Researcher: The target is the Mu-like prophage FluMu N-terminal domain-containing protein from Pseudomonas abyssi.

Target sequence: MPSAEAAKEGAAVEALWIRSVPESFRRCGFRFTREGFGIALDALTDEQIETLESDPNLVVERTSVTAEDDAE

Starting nanobody, numbered sequentially along the chain: QVQLQESGGGLVQAGGSLRLSCAASGTISSIYSMGWYRQAPGKEREFVATIYSGGSTNYADSVKGRFTISRDNAKNTVYLQMNSLKPEDTAVYYCAVRIFERPGGITLRRYWGQGTQVTVSS

Modeller: All structures and binding outcomes here come from computation, and none has been measured.

Researcher: True or false: Thr50Ser in CDR2 with Arg98Ser in CDR3 weakens the nanobody's predicted binding.

Modeller: False, it is predicted to bind more strongly, and this mutant becomes the incumbent. Thr50 only grazes the target's Glu5, whereas Ser50 hydrogen-bonds to its Glu9. Ser98 gives up most of the arginine's contact with target Ala67, but the binder's Leu108 now meets Thr66 and its Arg109 forms a salt bridge with Asp70. Neither mutation can take sole credit.

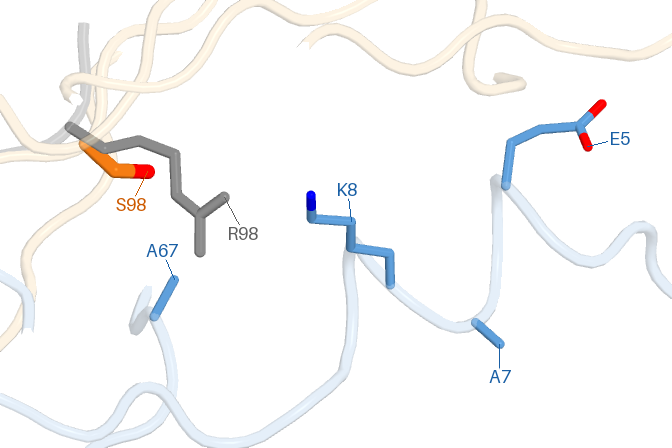
Arg98Ser near target Glu5, Ala7, Lys8 and Ala67, with the old side chain gray, the new one orange and target residues blue. Here and below, any dashes link polar atoms that lie close in one sampled model; the text counts only contacts that most of the models share.

Researcher: How do Asn58Arg in CDR2 and Thr107Tyr in CDR3 affect the bound state?

Modeller: They destabilise it in the model. Asn58 rests against target Glu5 and hydrogen-bonds to its backbone, while arginine merely brushes Ser3. Position 107 stays marginal to target Val65. The binder shifts, losing contacts with Lys8 and Glu9.

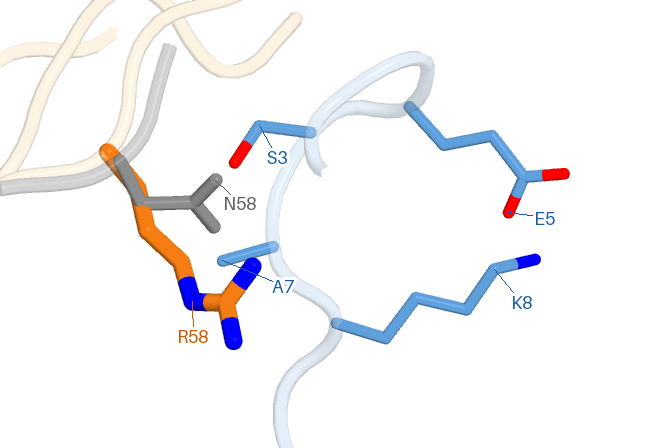
Asn58Arg with target Ser3, Glu5, Ala7 and Lys8.

Researcher: Relative to the incumbent, is Asn58Tyr with Phe100Trp a tighter or looser binder?

Modeller: Far looser, by prediction, with no reliable placement on the target. The incumbent's Phe100, in CDR3, lies on a nonpolar patch of target strands: Val13, Ala15, Gly38, Ile39, Ala40 and Val65. Tryptophan may be too large there, though Asn58's backbone bond is also at stake.

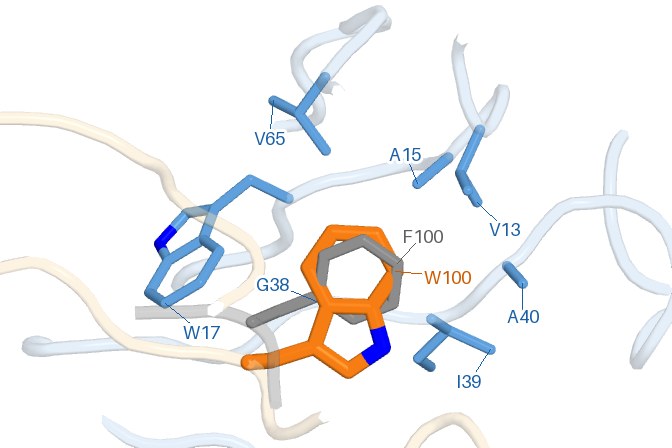
Phe100Trp with target Val13, Ala15, Trp17, Gly38, Ile39, Ala40 and Val65.

Researcher: What affinity change is expected for Tyr52His in CDR2?

Modeller: A large predicted decrease. Tyr52 lies against Lys8 and hydrogen-bonds to Glu9, both in a target helix. Histidine keeps no lasting contact, and the binder's Tyr37, Phe47 and Ser50 also lose Glu9. The longer phenol side chain probably helps hold that helix in place.

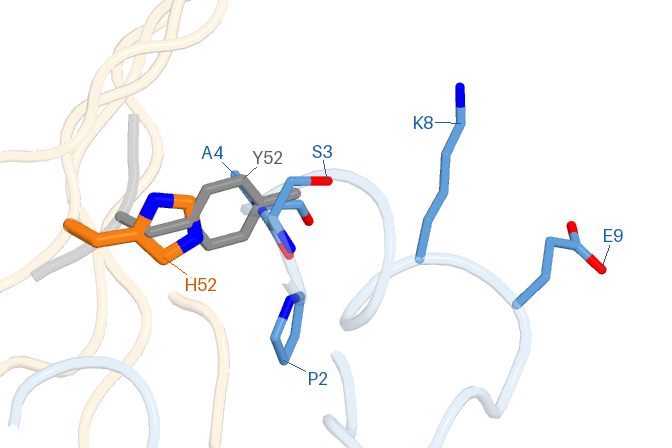
Tyr52His with target Pro2, Ser3, Ala4, Lys8 and Glu9.

Researcher: Does Thr107Ser help or hurt?

Modeller: Neither, in the prediction, so the incumbent stays. Both side chains only skim target Val65, suggesting that threonine's methyl contributes little. The binder's Arg109 loses some packing against Asp70 without evident cost.

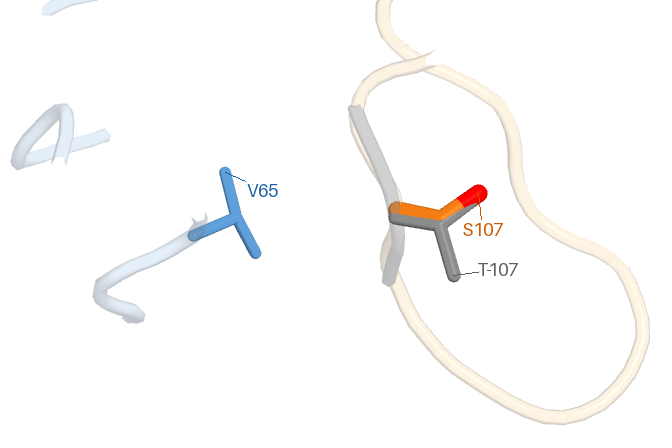
Thr107Ser beside target Val65.

Researcher: True or false: combining Ser50Thr with Phe100Ile, Glu101Asp and Arg110Pro in CDR3 weakens binding.

Modeller: True, predicted binding is much weaker, and the complex cannot be modelled with confidence. The mutations alter the serine bonded to target Glu9, the ring on the nonpolar patch and a glutamate glancing off Trp17. Arg110 normally forms a salt bridge with target Asp69 and backbone hydrogen bonds with Glu68 and Asp70. Proline has neither the charge nor a backbone NH, but the causes cannot be separated.

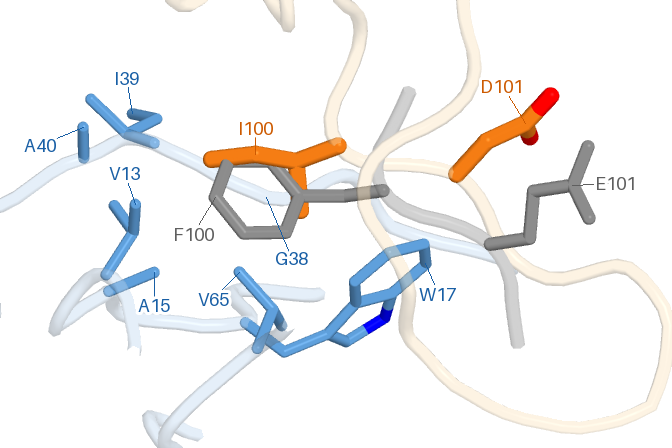
Phe100Ile and Glu101Asp with target residues including Val13, Trp17 and Val65.

Researcher: What happens to the bound state with Asn58Arg plus Tyr111Trp in CDR3?

Modeller: It is predicted to be destabilised. Arg58 holds nothing steadily, forfeiting the bond to target Glu5, and Trp111 makes less contact with Asp70 than tyrosine does. Several bonds and contacts to Glu9 disappear too. Both Arg58 mutants lose ground around this helix, which casts suspicion on arginine, although each has a second mutation.

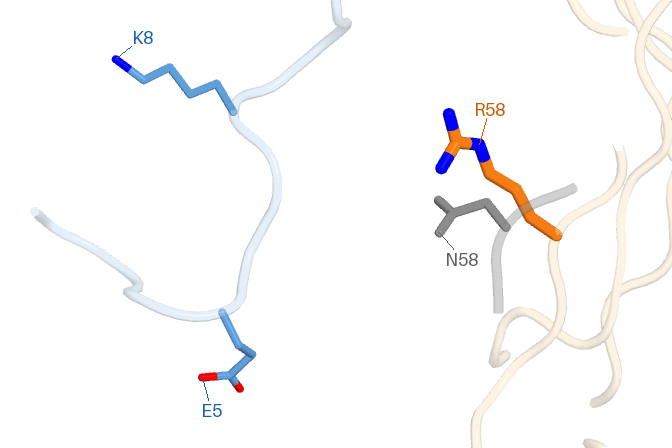
Asn58Arg with target Glu5 and Lys8.

Researcher: Is Ser50Ala with Leu108Phe in CDR3 tighter or looser than the incumbent?

Modeller: Looser, as modelled. Alanine lacks the hydroxyl that bonds to target Glu9. Leu108 nestles against Val13, Val65, Thr66 and Ala67, with a backbone bond to Glu68. The mutant binds in a different arrangement, where Phe108 bonds to Val13's backbone and contacts Val13, Ala15, Trp17 and Gly38. Those contacts apparently fail to repay the losses.

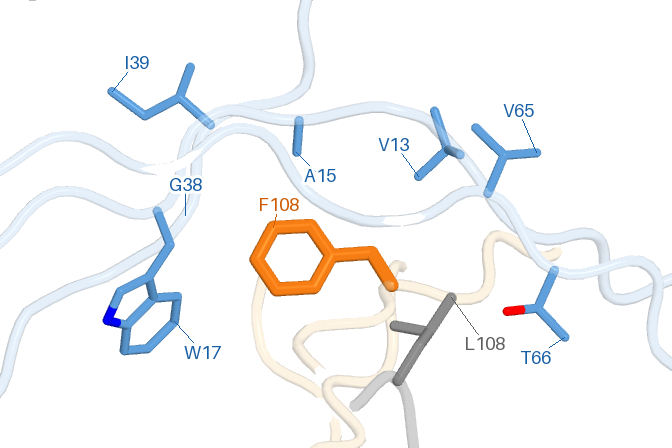
Leu108Phe with target residues including Val13, Ala15, Trp17, Gly38 and Val65.

Researcher: What is the expected affinity change for Tyr52Arg, Ser98Gly, Ile106Ala and Thr107Gly together?

Modeller: A steep predicted decrease, with no dependable binding mode. The mutant gives up the tyrosine on target Lys8 and Glu9 and shortens CDR3's Ile106, which lies against Trp17 and Thr63. Positions 98 and 107 have little contact to lose, but two new glycines could make the loop floppier. Any of these may contribute.

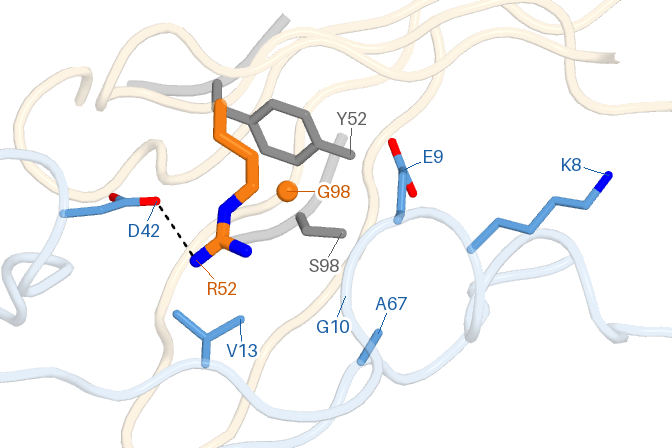
Tyr52Arg and Ser98Gly with target residues including Lys8, Glu9 and Ala67.

Researcher: Does Tyr32Ala in CDR1, together with Tyr52Arg, Phe100His and Thr107Val, help or hurt?

Modeller: It hurts predicted binding badly, and no convincing complex emerges. Tyr32 normally joins Phe100 in covering target Val13 and Ala40. Alanine removes one ring and histidine makes the other polar, which plausibly suits that patch poorly. Tyr52's hold on the helix goes too, so blame remains uncertain.

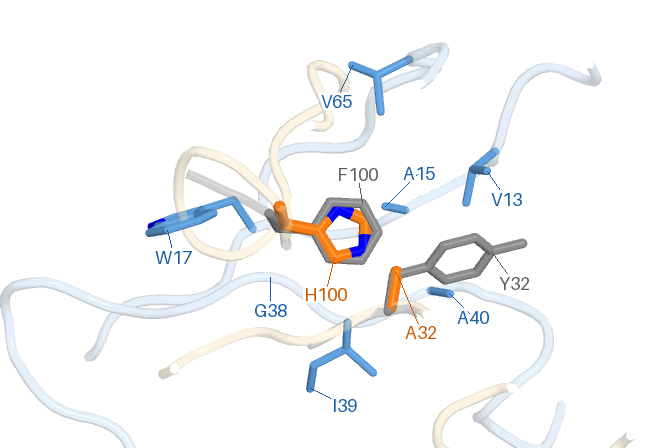
Phe100His and Tyr32Ala laid onto the incumbent's pose, with target residues including Val13, Ala40 and Val65.

Researcher: True or false: Asn58Glu makes the nanobody a weaker binder.

Modeller: False, it is predicted to be stronger and becomes the incumbent. Where asparagine holds target Glu5, glutamate lies against Ala6 and Ala7 and hydrogen-bonds to the backbone of Ala7 and Lys8. Exposed NH groups at the start of a helix welcome a carboxylate, which may explain the gain. Neighbouring contacts reorganise: the binder's Tyr37, Phe47 and Ser50 release Glu9, Ser33 bonds to it instead, Tyr37 bonds to Glu5, and Phe47 pairs with Ala4 backbone to backbone.

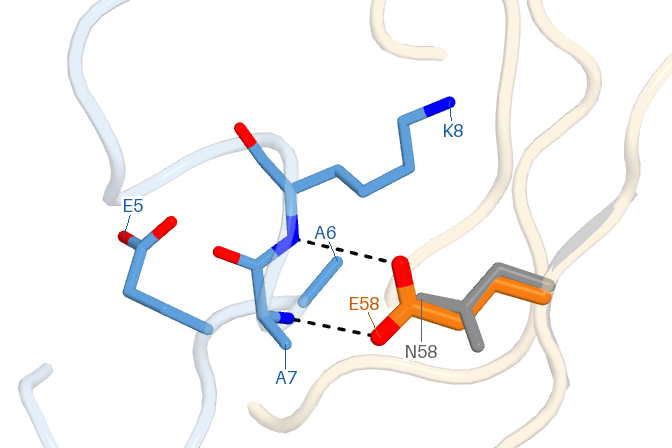
Asn58Glu with target Glu5, Ala6, Ala7 and Lys8.

Researcher: How would you characterise the effect of Ile106Val on the bound state?

Modeller: It is essentially unaltered in the model, and the incumbent stands. Valine keeps contact with target Trp17 and Thr63 but no longer reaches Glu61, and the binder's Tyr37 loses its bond to Glu5. The shorter branched side chain seems sufficient.

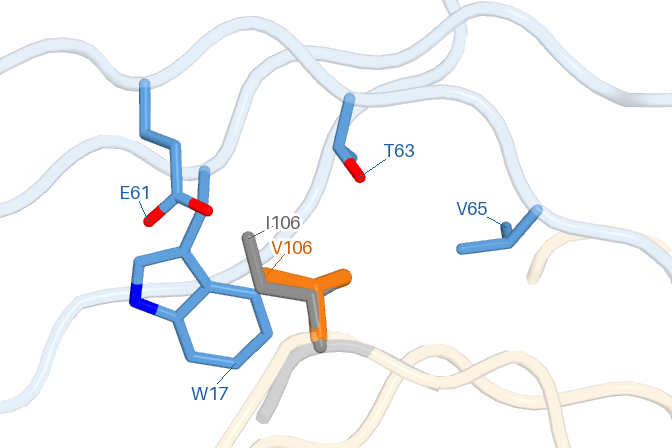
Ile106Val with target Trp17, Glu61, Thr63 and Val65.

Researcher: Is Ser33Arg in CDR1 with Phe100Tyr a tighter or looser binder?

Modeller: Much looser by prediction, with its position on the target unresolved. Ser33 bonds to target Glu9, and arginine may be too bulky despite its complementary charge. Tyrosine would bring a hydroxyl to Phe100's nonpolar patch. Either could be responsible.

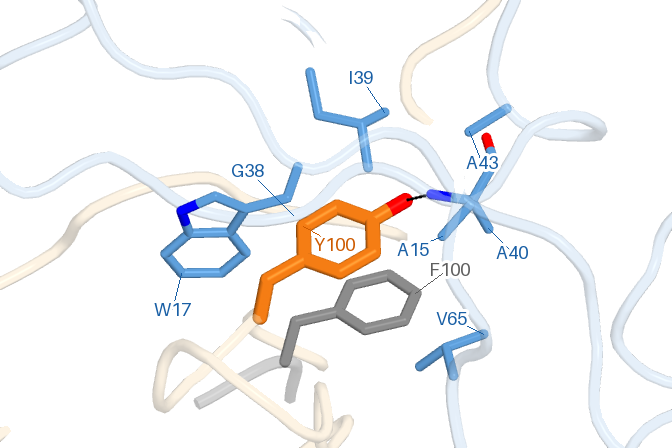
Phe100Tyr with target residues including Ala15, Gly38, Ala40 and Val65.

Researcher: What affinity change is expected from Glu101Gly with Leu108Gln?

Modeller: A large predicted decrease, again without a trustworthy complex. Glu101 hardly contacts target Trp17, though glycine could loosen the loop. Glutamine puts a polar amide where leucine fits against target Val13, Val65, Thr66 and Ala67. That seems the likelier cause, but the mutations are not separated.

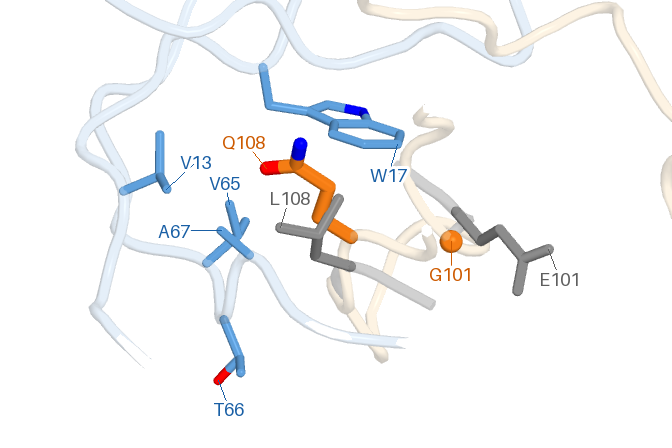
Leu108Gln and Glu101Gly with target Val13, Trp17, Val65, Thr66 and Ala67.

Researcher: Does Ser50Asn help or hurt?

Modeller: It hurts predicted binding. Ser50 now only brushes target Glu9, and asparagine makes no persistent contact. Yet the binder loses hydrogen bonds from Ser33 to Glu9, Phe47 to Ala4 and Ser56 to Lys8. The larger side chain may disturb how its neighbours meet the helix.

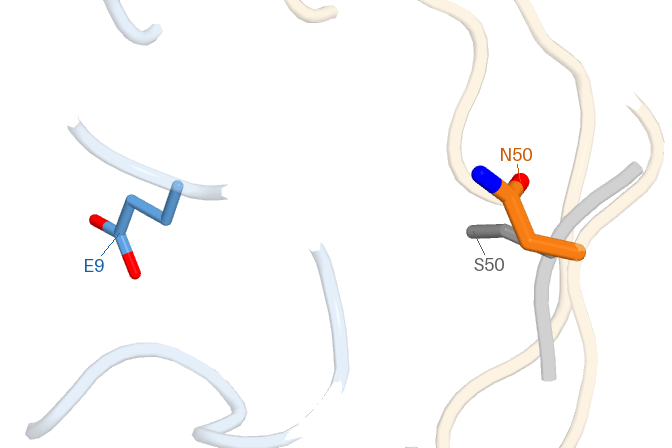
Ser50Asn beside target Glu9.

Researcher: True or false: Gly54Ile in CDR2 weakens binding.

Modeller: True, in the prediction. Isoleucine settles against target Ala43, which glycine scarcely reaches, but the binder's Ser33, Tyr37 and Phe47 lose their bonds to Glu9, Glu5 and Ala4. A branched hydrophobic side chain may fit this loop awkwardly, gaining a local contact at a cost elsewhere.

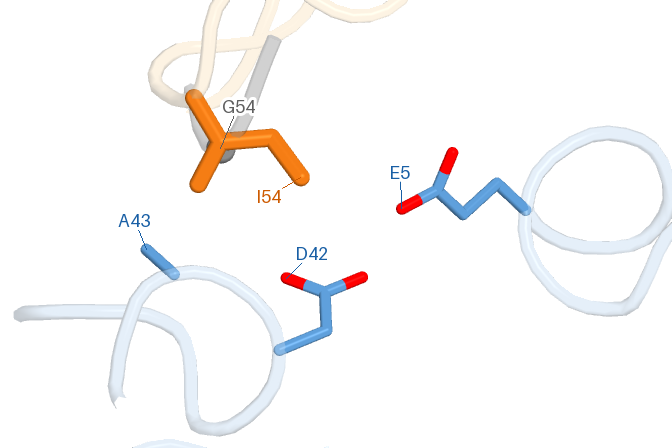
Gly54Ile with target Glu5, Asp42 and Ala43.

Researcher: How does the bound state respond to Gly54Asn with Pro103Gly, Gly105Asp and Ile106Val in CDR3?

Modeller: It is predicted to be stabilised, making this the incumbent. Asn54 lies against target Asp42 and Ala43 and, unlike isoleucine, hydrogen-bonds to Asp42. Positions 103 and 105 have no regular target contact before or after. Val106 keeps Trp17 and Thr63, and makes little difference when introduced alone. The binder's Ser30 gains contact with Phe37, while its Tyr37 loses the bond to Glu5. Asn54 is a plausible contributor, but changes in CDR3's shape could also matter.

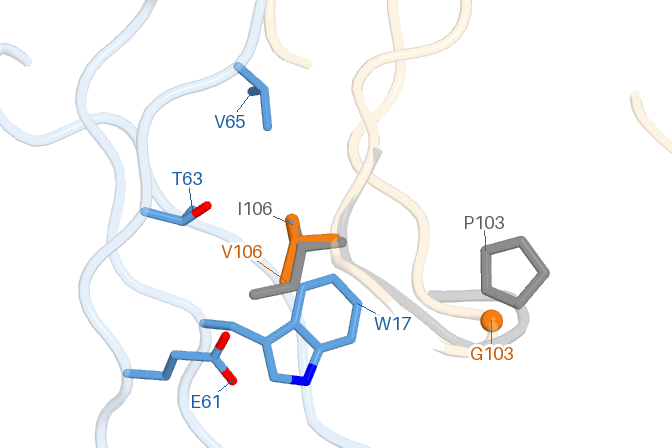
Ile106Val and Pro103Gly with target Trp17, Glu61, Thr63 and Val65.

Researcher: Which design is best overall?

Modeller: That last mutant, which carries Thr50Ser, Gly54Asn, Asn58Glu, Arg98Ser, Pro103Gly, Gly105Asp and Ile106Val. It is predicted to bind far better than the starting nanobody, with a confidently modelled interface.

Its sequence is: QVQLQESGGGLVQAGGSLRLSCAASGTISSIYSMGWYRQAPGKEREFVASIYSNGSTEYADSVKGRFTISRDNAKNTVYLQMNSLKPEDTAVYYCAVSIFERGGDVTLRRYWGQGTQVTVSS

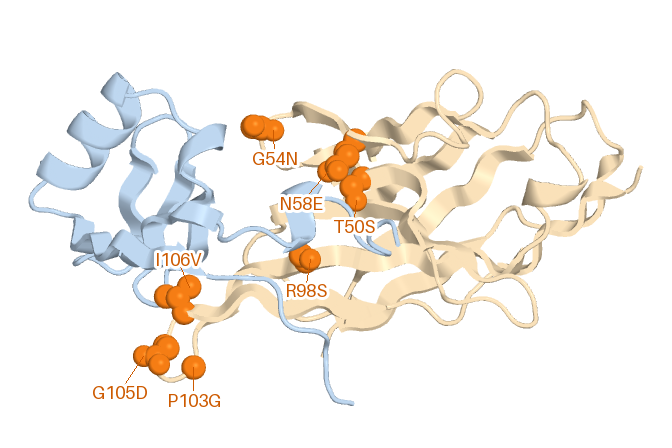
The whole final complex, with the target pale blue, the binder pale orange and side chains that differ from the start as orange spheres.

Researcher: What does this target want from a binder?

Modeller: The predictions favor nonpolar cover for the target's strands: binder Phe100 and Tyr32 over Val13 and Ala40, Leu108 against Val13 and Val65, and valine or isoleucine at 106 against Trp17. Every mutant replacing Phe100 or Leu108 fares worse, although all carry other mutations.

Around the target helix bearing Lys8 and Glu9, they favor tyrosine at binder position 52, glutamate at 58 to accept backbone hydrogen bonds, and small serines at 33, 50 and 98. In the final design, Ser33 and Ser98 both bond to Glu9. Asparagine at 54 appears to suit the target's Asp42.

The target's other acidic residues meet binder arginines: Arg102 pairs with Glu61, Arg109 with Asp70, and Arg110 with Glu5 and Asp69 while its backbone binds the target's tail. Positive charge does not help everywhere, since all mutants with arginine at 33, 52 or 58 do worse, always alongside other changes. The clearest things to avoid are histidine at 52, asparagine at 50 and isoleucine at 54, each of which alone disrupts contacts around the helix and weakens predicted binding.